The target was Mini-ribonuclease 3 from Cyanophyceae, a small member of the RNase III family. The binder was a 64-residue minibinder with three helices.

Target sequence: MTPQTHQTNYFDSEVEFFSVVGGLHNLPPLEQISPAGLAYIGDAVYELYVRLYYLLPQKNISDYHQLVVSEVRAENQAQQLEALLPNLTESELQIVKRGRNAATKRPRRLSAKIYQQATSLETLIGYLFLRDRDRLQSLLLSLQERQSSDNS

Starting binder: QKKESFFDFDELKYFLYEKLKRKGKLSPKELKIIFAYILEQFPEDSEERKKFAKFAKFVLKKLQ

The two are predicted to dock like this:
């Protein structure tokens, strides 16, 4: 028996992290994150996905930027949510509804419907990223396959 | 089956940090919940989980 205290190897960071956040075994309900908070995370996750999708084949910076911007703009996100609706589960539809109902500070240039739909897509993406990333990947792949079919 | 199926972990951390630097977008409570849910998606004792926990601790400390 070594006399030293049991030395945690290189790093026991999840234990240290959960001691800071109040418990490893008691995840707070995901509903404690506001729909706006979920949309904020979803915005980041979707942008990263789109950037990785268009990374290859190599193209000049301007073309790459335009592809990413056109994909992540609110008008496209609204169309993408509309395309997803028939395939969403009932729980996913409730998340979309929560995101739409929380989307109240609309930029003047966007219609209320487009803003609400775009925000709802981001809320759903944020929710699935935290709850069920395999489901998220399936949904995102279906959107990209649909766009590729339209372009070929 | 695979975390590879979605994101490179280092790129995810970069994007999260850039987004989270803006104070007031997520409360500290919401951020702790988000990080907890992300950690639970990694296999226990995986190197990726340990790296993310380090990142999460850094971000929470930085945003105080």
């Amino acid at each position: 028996m070594t006399p030293q205290t049991h030395q945690t190897n290189y790093f026991d960071s999840e234990v240290e992290f959960f001691s800071v956040v109040g418990g490893l075994h008691n995840l707070p309900p995901l509903e404690q994150i506001s729909p706006a908070g979920l949309a904020y995370i979803g915005d980041a996750v979707y942008e990263l996905y789109v950037r990785l999708y268009y990374l290859l084949p190599q193209k000049n910076i301007s073309d790459y930027h335009q592809l990413v911007v056109s994909e992540v703009r609110a008008e496209n996100q609204a169309q993408q949510l509309e395309a997803l609706l028939p395939n969403l589960t009932e729980s996913e539809l409730q998340i979309v509804k929560r995101g739409r109902n929380a989307a109240t500070k609309r930029p003047r240039r966007l219609s209320a419907k487009i803003y609400q739909q775009a925000t709802s897509l981001e809320t759903l993406i944020g929710y699935l990223f935290l709850r069920d990333r395999d489901r998220l990947q399936s949904l995102l792949l279906s959107l990209q396959e649909r766009q590729s079919s339209d372009n070929s | 089956q695979k975390k590879e199926s979605f994101f490179d972990f280092d790129e995810l951390k970069y994007f999260l940090y850039e987004k989270l630097k803006r104070k007031g977008k997520l409360s500290p409570k919401e951020l702790k919940i988000i990080f907890a849910y992300i950690l639970e998606q990694f296999p226990e004792d995986s190197e990726e989980r340990k790296k993310f926990a380090k990142f999460a601790k850094f971000v929470l400390k930085k945003l105080q």

The site was mostly helical. It offered hydrophobic side chains, including target F17, L27, I33, Y40, L48, F129 and L130, alongside charged ones such as E14, D43, E47, K105 and R133. All structures and outcomes here were predicted by computation, not measured in an experiment. Each mutant was built on the incumbent, the best design so far, and compared with it.

## Mutant 1

Introducing L16M/K29E/F35N/L39V sharply lowered predicted affinity, and the starting design stayed. No reliable pose emerged. Binder F35 had rested on target F17, and binder L39 on F17 and F18, whereas binder L16 and K29 had only grazed the target. Polar asparagine and shorter valine may have covered those aromatic rings poorly.

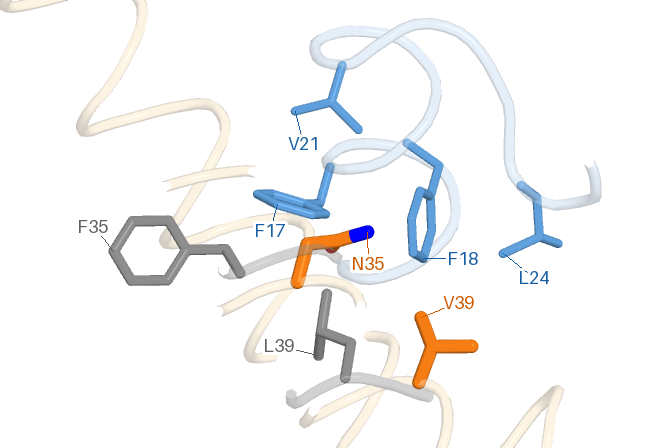
F35N/L39V laid onto the earlier pose near target F17 and F18, with old side chains gray, new ones orange and target residues blue. Each close-up shows one of several predicted models, with close polar atoms joined by dashes; a bond that most other predictions lack is treated as absent in the text.

## Mutant 2

Given K25D/E30D, the binder was predicted to bind far better, and this became the incumbent. In the binder's loop, K25 had lain against target Y40; D25 instead formed a salt bridge with target K105. The shorter D30 on helix 2 kept the hydrogen bonds to target S34 and added packing against S34 and G37. Either the charge reversal or the closer fit could have accounted for the gain.

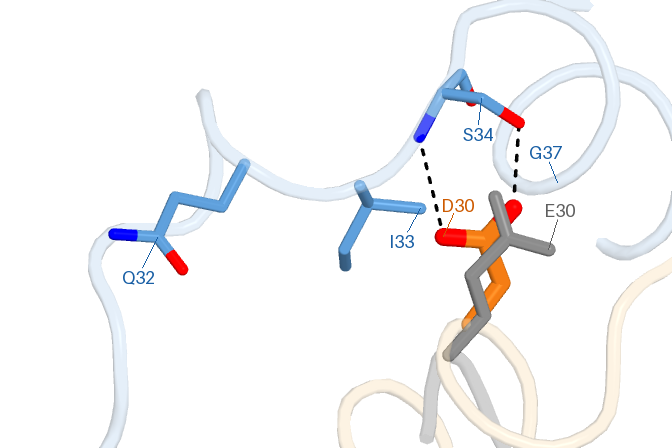
E30D beside target I33, S34 and G37.

## Mutant 3

For D30N/Y37W, modelled binding was much weaker, with no dependable pose, and the pair was dropped. Binder Y37 had nestled against target L27, L30 and L130 while hydrogen bonding to the backbone of P28 and L30. Tryptophan is bulkier and lacks that hydroxyl. Asparagine also removed the charge beside target S34, so either mutation may have been responsible.

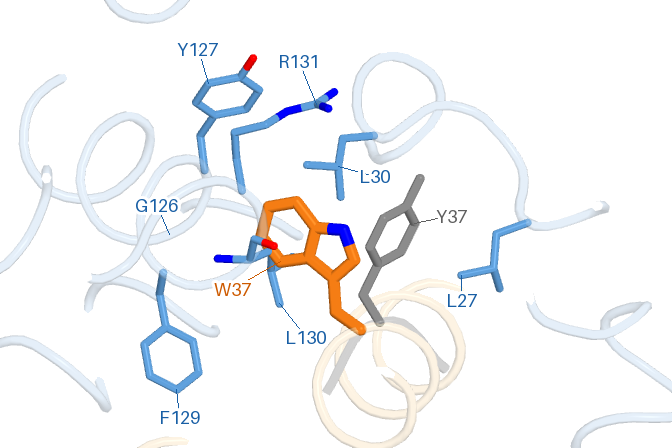
Y37W laid onto the earlier pose among target L27, L30 and L130.

## Mutant 4

After K3R/I33G, the binder showed a loss in predicted affinity, and the incumbent stood. Binder position 3 made no lasting contact with either side chain. Binder I33 had covered target P28 and I33, whereas glycine only brushed the latter. Lost hydrophobic contact, and perhaps a less stable helix 2, seemed the likelier cause.

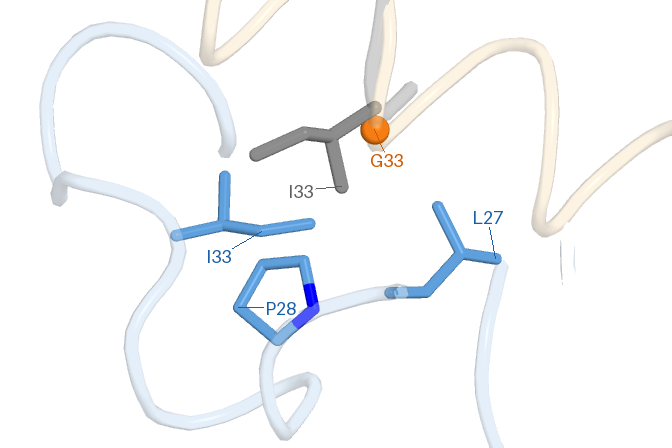
I33G facing target L27, P28 and I33.

## Mutant 5

Introducing F15N/K32P greatly reduced computed affinity and left no trustworthy pose, so neither was kept. On helix 1, binder F15 had lain across target A44, E47, L48 and R51, a surface that small, polar asparagine would probably cover badly. Proline replaced a lysine touching target V21 and could also have distorted helix 2.

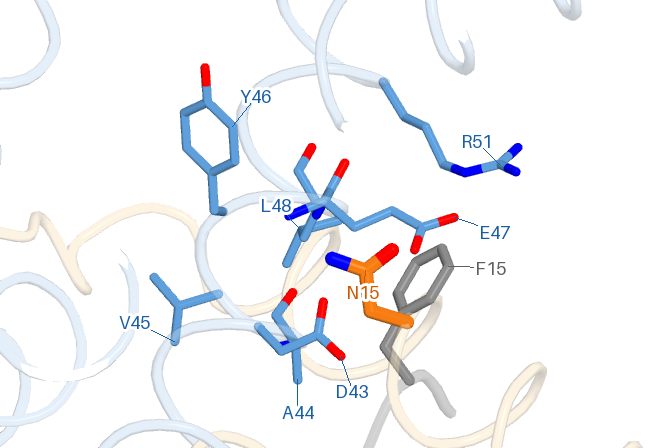
F15N laid onto the earlier pose near target A44, E47, L48 and R51.

## Mutant 6

With F15S/A36F, the binder was expected to bind far worse, and it was set aside without a reliable pose. Serine again put a small polar group at binder position 15. Binder A36 had sat against target V21, where a phenyl ring may not have fitted.

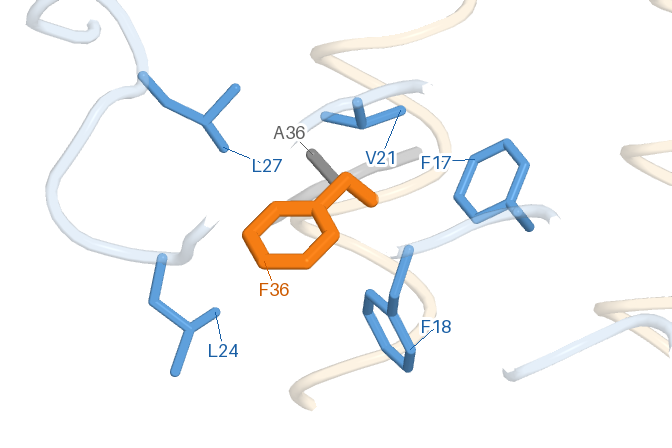
A36F near target F17, F18, V21, L24 and L27.

## Mutant 7

For D8N/L12K/F15L/L20F, predicted binding fell steeply, and the incumbent remained. The complex could not be modelled with confidence. Binder L12 had contacted target A44, V45, L48 and F129, an unfavorable setting for a charged lysine. That made L12K a suspect, although the binder residues touching target R51 (F15) and Y40 (L20) changed too, as did the marginal D8.

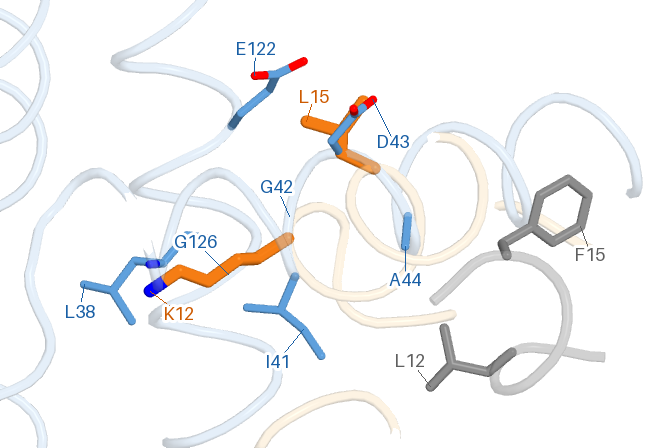
F15L and L12K laid onto the earlier pose, with target I41, D43, A44 and E122 among the residues drawn.

## Mutant 8

After K2E/F9V/A36G/R49F, computed affinity was about level with the incumbent, which was retained. Binder V9 lost the contacts F9 had made with target F129 and R133, and binder L12 lost much of its packing. On helix 3, F49 traded a salt bridge with target E14 for contact with V15 and L24. G36 only skimmed the target, and position 2 stayed clear. The contacts did not explain why these losses cost so little.

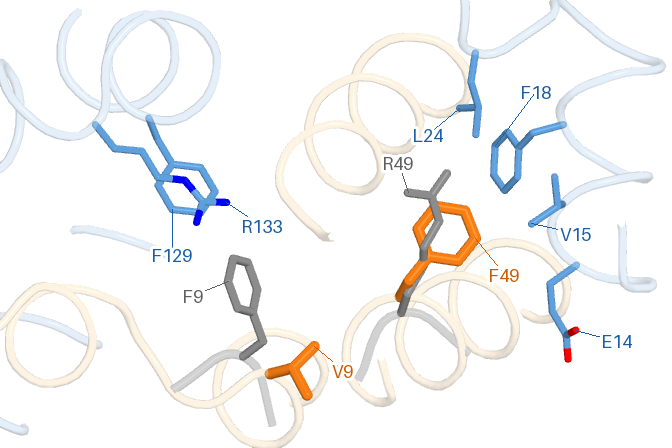
R49F and F9V with target E14, V15, F18, L24, F129 and R133.

## Mutant 9

Introducing K23H/L26V raised predicted affinity, and both loop mutations were carried forward. Binder K23 had made no stable contact, but H23 lay against target Y40 and hydrogen bonded to D43. V26 kept the contact with Y40 and added target G37. Histidine's ring and donor nitrogen plausibly suited the neighboring aromatic and acidic residues, though its contribution was not isolated.

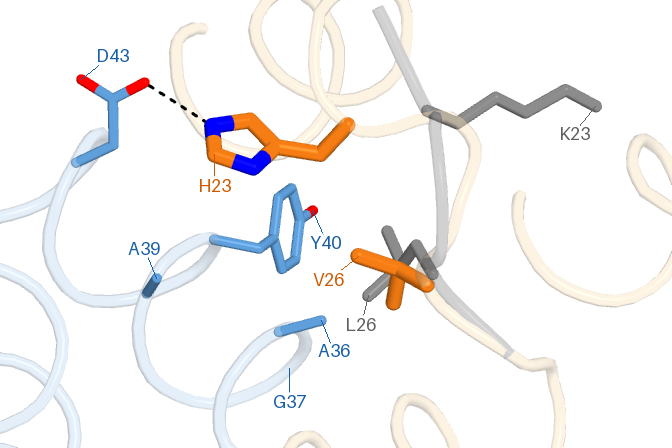
K23H/L26V beside target G37, Y40 and D43.

## Mutant 10

Given V26K/K29R/D30Y/I34V, the binder was predicted to bind much more weakly, had no credible pose and was discarded. Binder V26, D30 and I34 had all approached target G37, while K29 was peripheral. Lysine and tyrosine may have crowded this close approach, with tyrosine also displacing the carboxylate that bonded to target S34. Valine offered less surface to target I41 and L130.

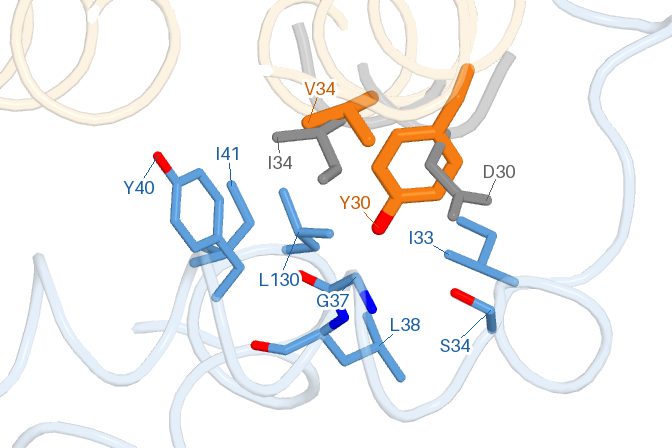
D30Y/I34V near target I33, S34, G37, I41 and L130.

## Mutant 11

For F15L/L60I, modelled binding was essentially unchanged, so the incumbent held. Binder L15 reached the same target residues as phenylalanine had, and I60 still met target F17. A salt bridge appeared between binder E11 and target R51. Position 15 apparently did not need a ring, which made F15L a less likely cause of the loss in mutant 7.

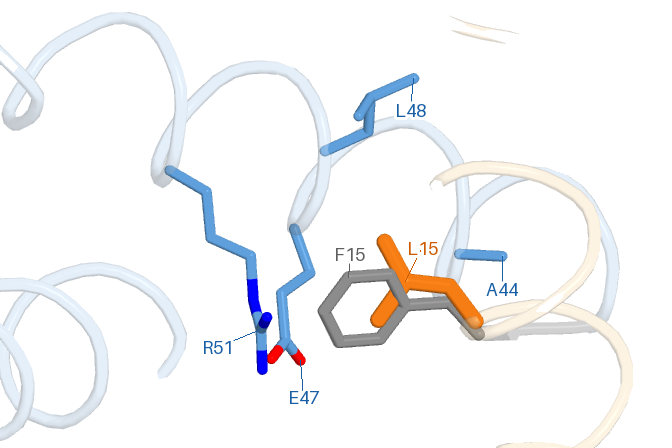
F15L against target A44, E47, L48 and R51.

## Mutant 12

After D8F/A36G, predicted affinity stayed on a par with the incumbent, and the pair was not adopted. Binder position 8 only grazed target L48, whether aspartate or phenylalanine. A36 now had just faint contact with target V21 and L27, so removing its methyl group probably gave up little.

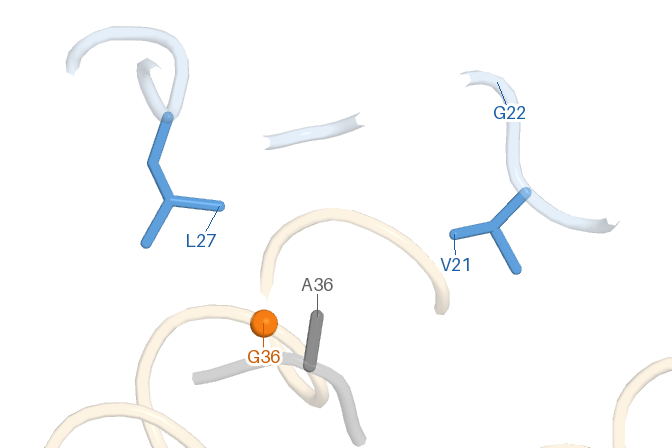
A36G near target V21, G22 and L27.

## Mutant 13

Introducing A36G/R49F left computed affinity about the same, and the incumbent was kept. Binder G36 remained at the fringe of target L24 and L27. R49, which in this incumbent only brushed target F18 and G22, gave way to a ring resting on L24. That added hydrophobic contact brought no evident benefit.

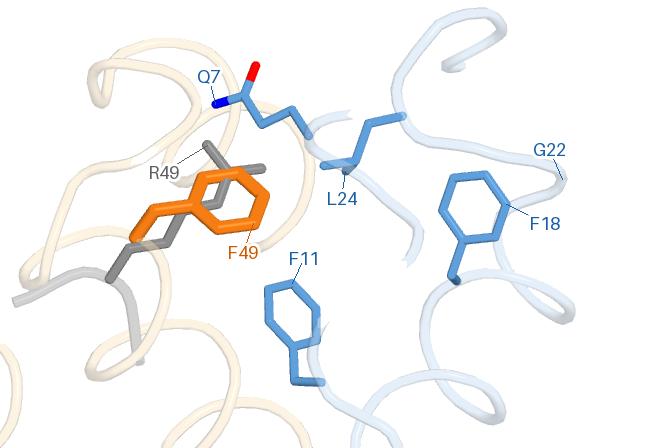
R49F near target F18, G22 and L24.

## Mutant 14

With D8F/F15L/I34L/L60I, the binder was expected to bind better, and it became the incumbent. Binder F8 now reached target L52, L15 preserved the contacts of F15, and I60 drew away from target F17. L34 stayed on target I33, G37 and I41 but left L130. Only I34L had not already appeared in a neutral mutant, so leucine may have fitted better there. The mutations could also have acted together, and the contacts did not settle this.

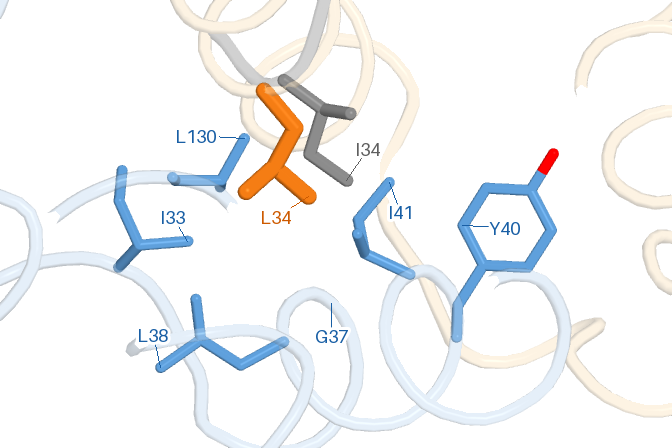
I34L among target I33, G37, I41 and L130.

## Mutant 15

For E11L/L12K/L16Y/K57Q, predicted binding was far poorer, and the mutant was rejected. Helix 1 appeared to shift. Binder L11 took up the patch at target A44, V45, L48 and F129, while K12 lost steady contact. Y16 gave up the packing and backbone hydrogen bond that L16 had made with target Y40, and Q57 lost a salt bridge to target E16. As in mutant 7, a charge at position 12 may have been incompatible with the hydrophobic patch.

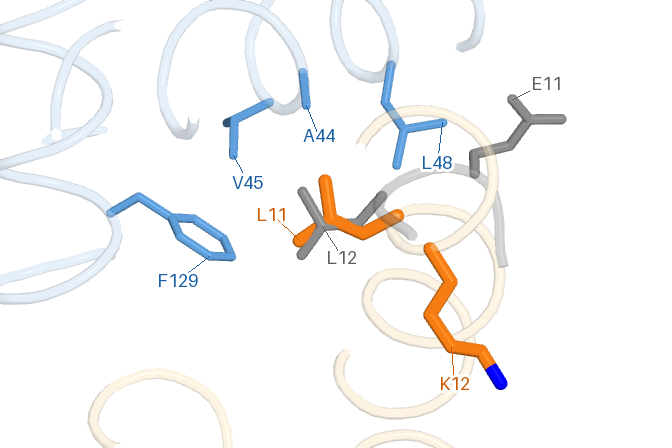
E11L/L12K near target A44, V45, L48 and F129, with the old binder laid onto the new pose.

## Mutant 16

After L20F/R22K/A36G/L63K, modelled affinity roughly matched the incumbent, which stayed. Binder K22 preserved the salt bridge to target D43, suggesting that either basic residue could serve. F20 and G36 loosened their contacts with target Y40 and L27, respectively, and position 63 remained off the interface.

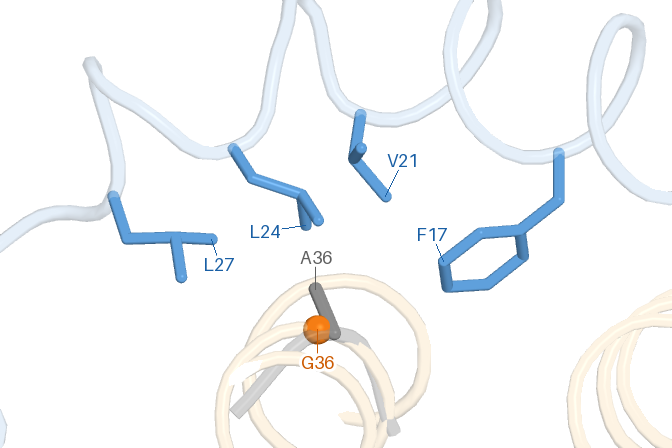
A36G near target F17, V21, L24 and L27.

## Mutant 17

Introducing A36G/K50R made no real difference to predicted affinity, and neither mutation was retained. Binder R50 lay against target Y10 as lysine had, consistent with their similar long, basic side chains. G36 again made only glancing contacts, here with target F17, F18 and L27.

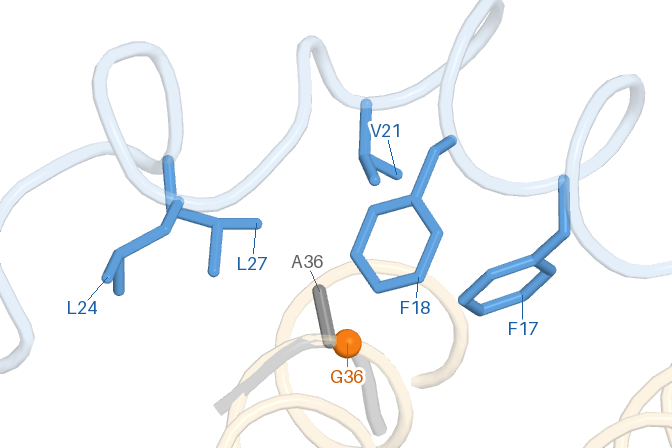
A36G near target F17, F18, V21, L24 and L27.

## What the predictions favored

The best design was mutant 14, which carried D8F/F15L/K23H/K25D/L26V/E30D/I34L/L60I. It had a confidently modelled interface and was predicted to bind far better than the start.

Final binder: QKKESFFFFDELKYLLYEKLKRHGDVSPKDLKILFAYILEQFPEDSEERKKFAKFAKFVIKKLQ

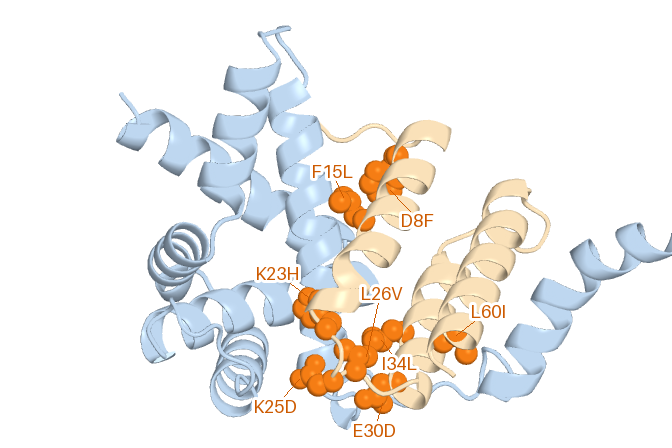
The whole final complex, with the target pale blue, the binder pale orange and side chains that differ from the start as orange spheres.

The predictions favored hydrophobic binder residues along two helices. On helix 1, that meant leucine at 12 against target L48 and F129, and leucine or phenylalanine at 15 over A44 and L48. On helix 2, the favored design had I33 on target P28, L34 on I41, F35 and L39 on F17, and Y37 joining packing on L27 and L130 to a backbone hydrogen bond.

Among polar contacts, the models favored binder H23 and basic residues at 19 and 22 facing target D43, aspartate at 25 near K105, and aspartate at 30 bonding to S34. Positions 49 and 50 tolerated the substitutions tried, and 36 accepted alanine or glycine.

The predictions argued against lysine at 12, small polar residues at 15 or 35, proline at 32, glycine at 33, and bulkier rings at 30, 36 or 37. Each was tested only alongside other mutations, so these cautions remained inferences.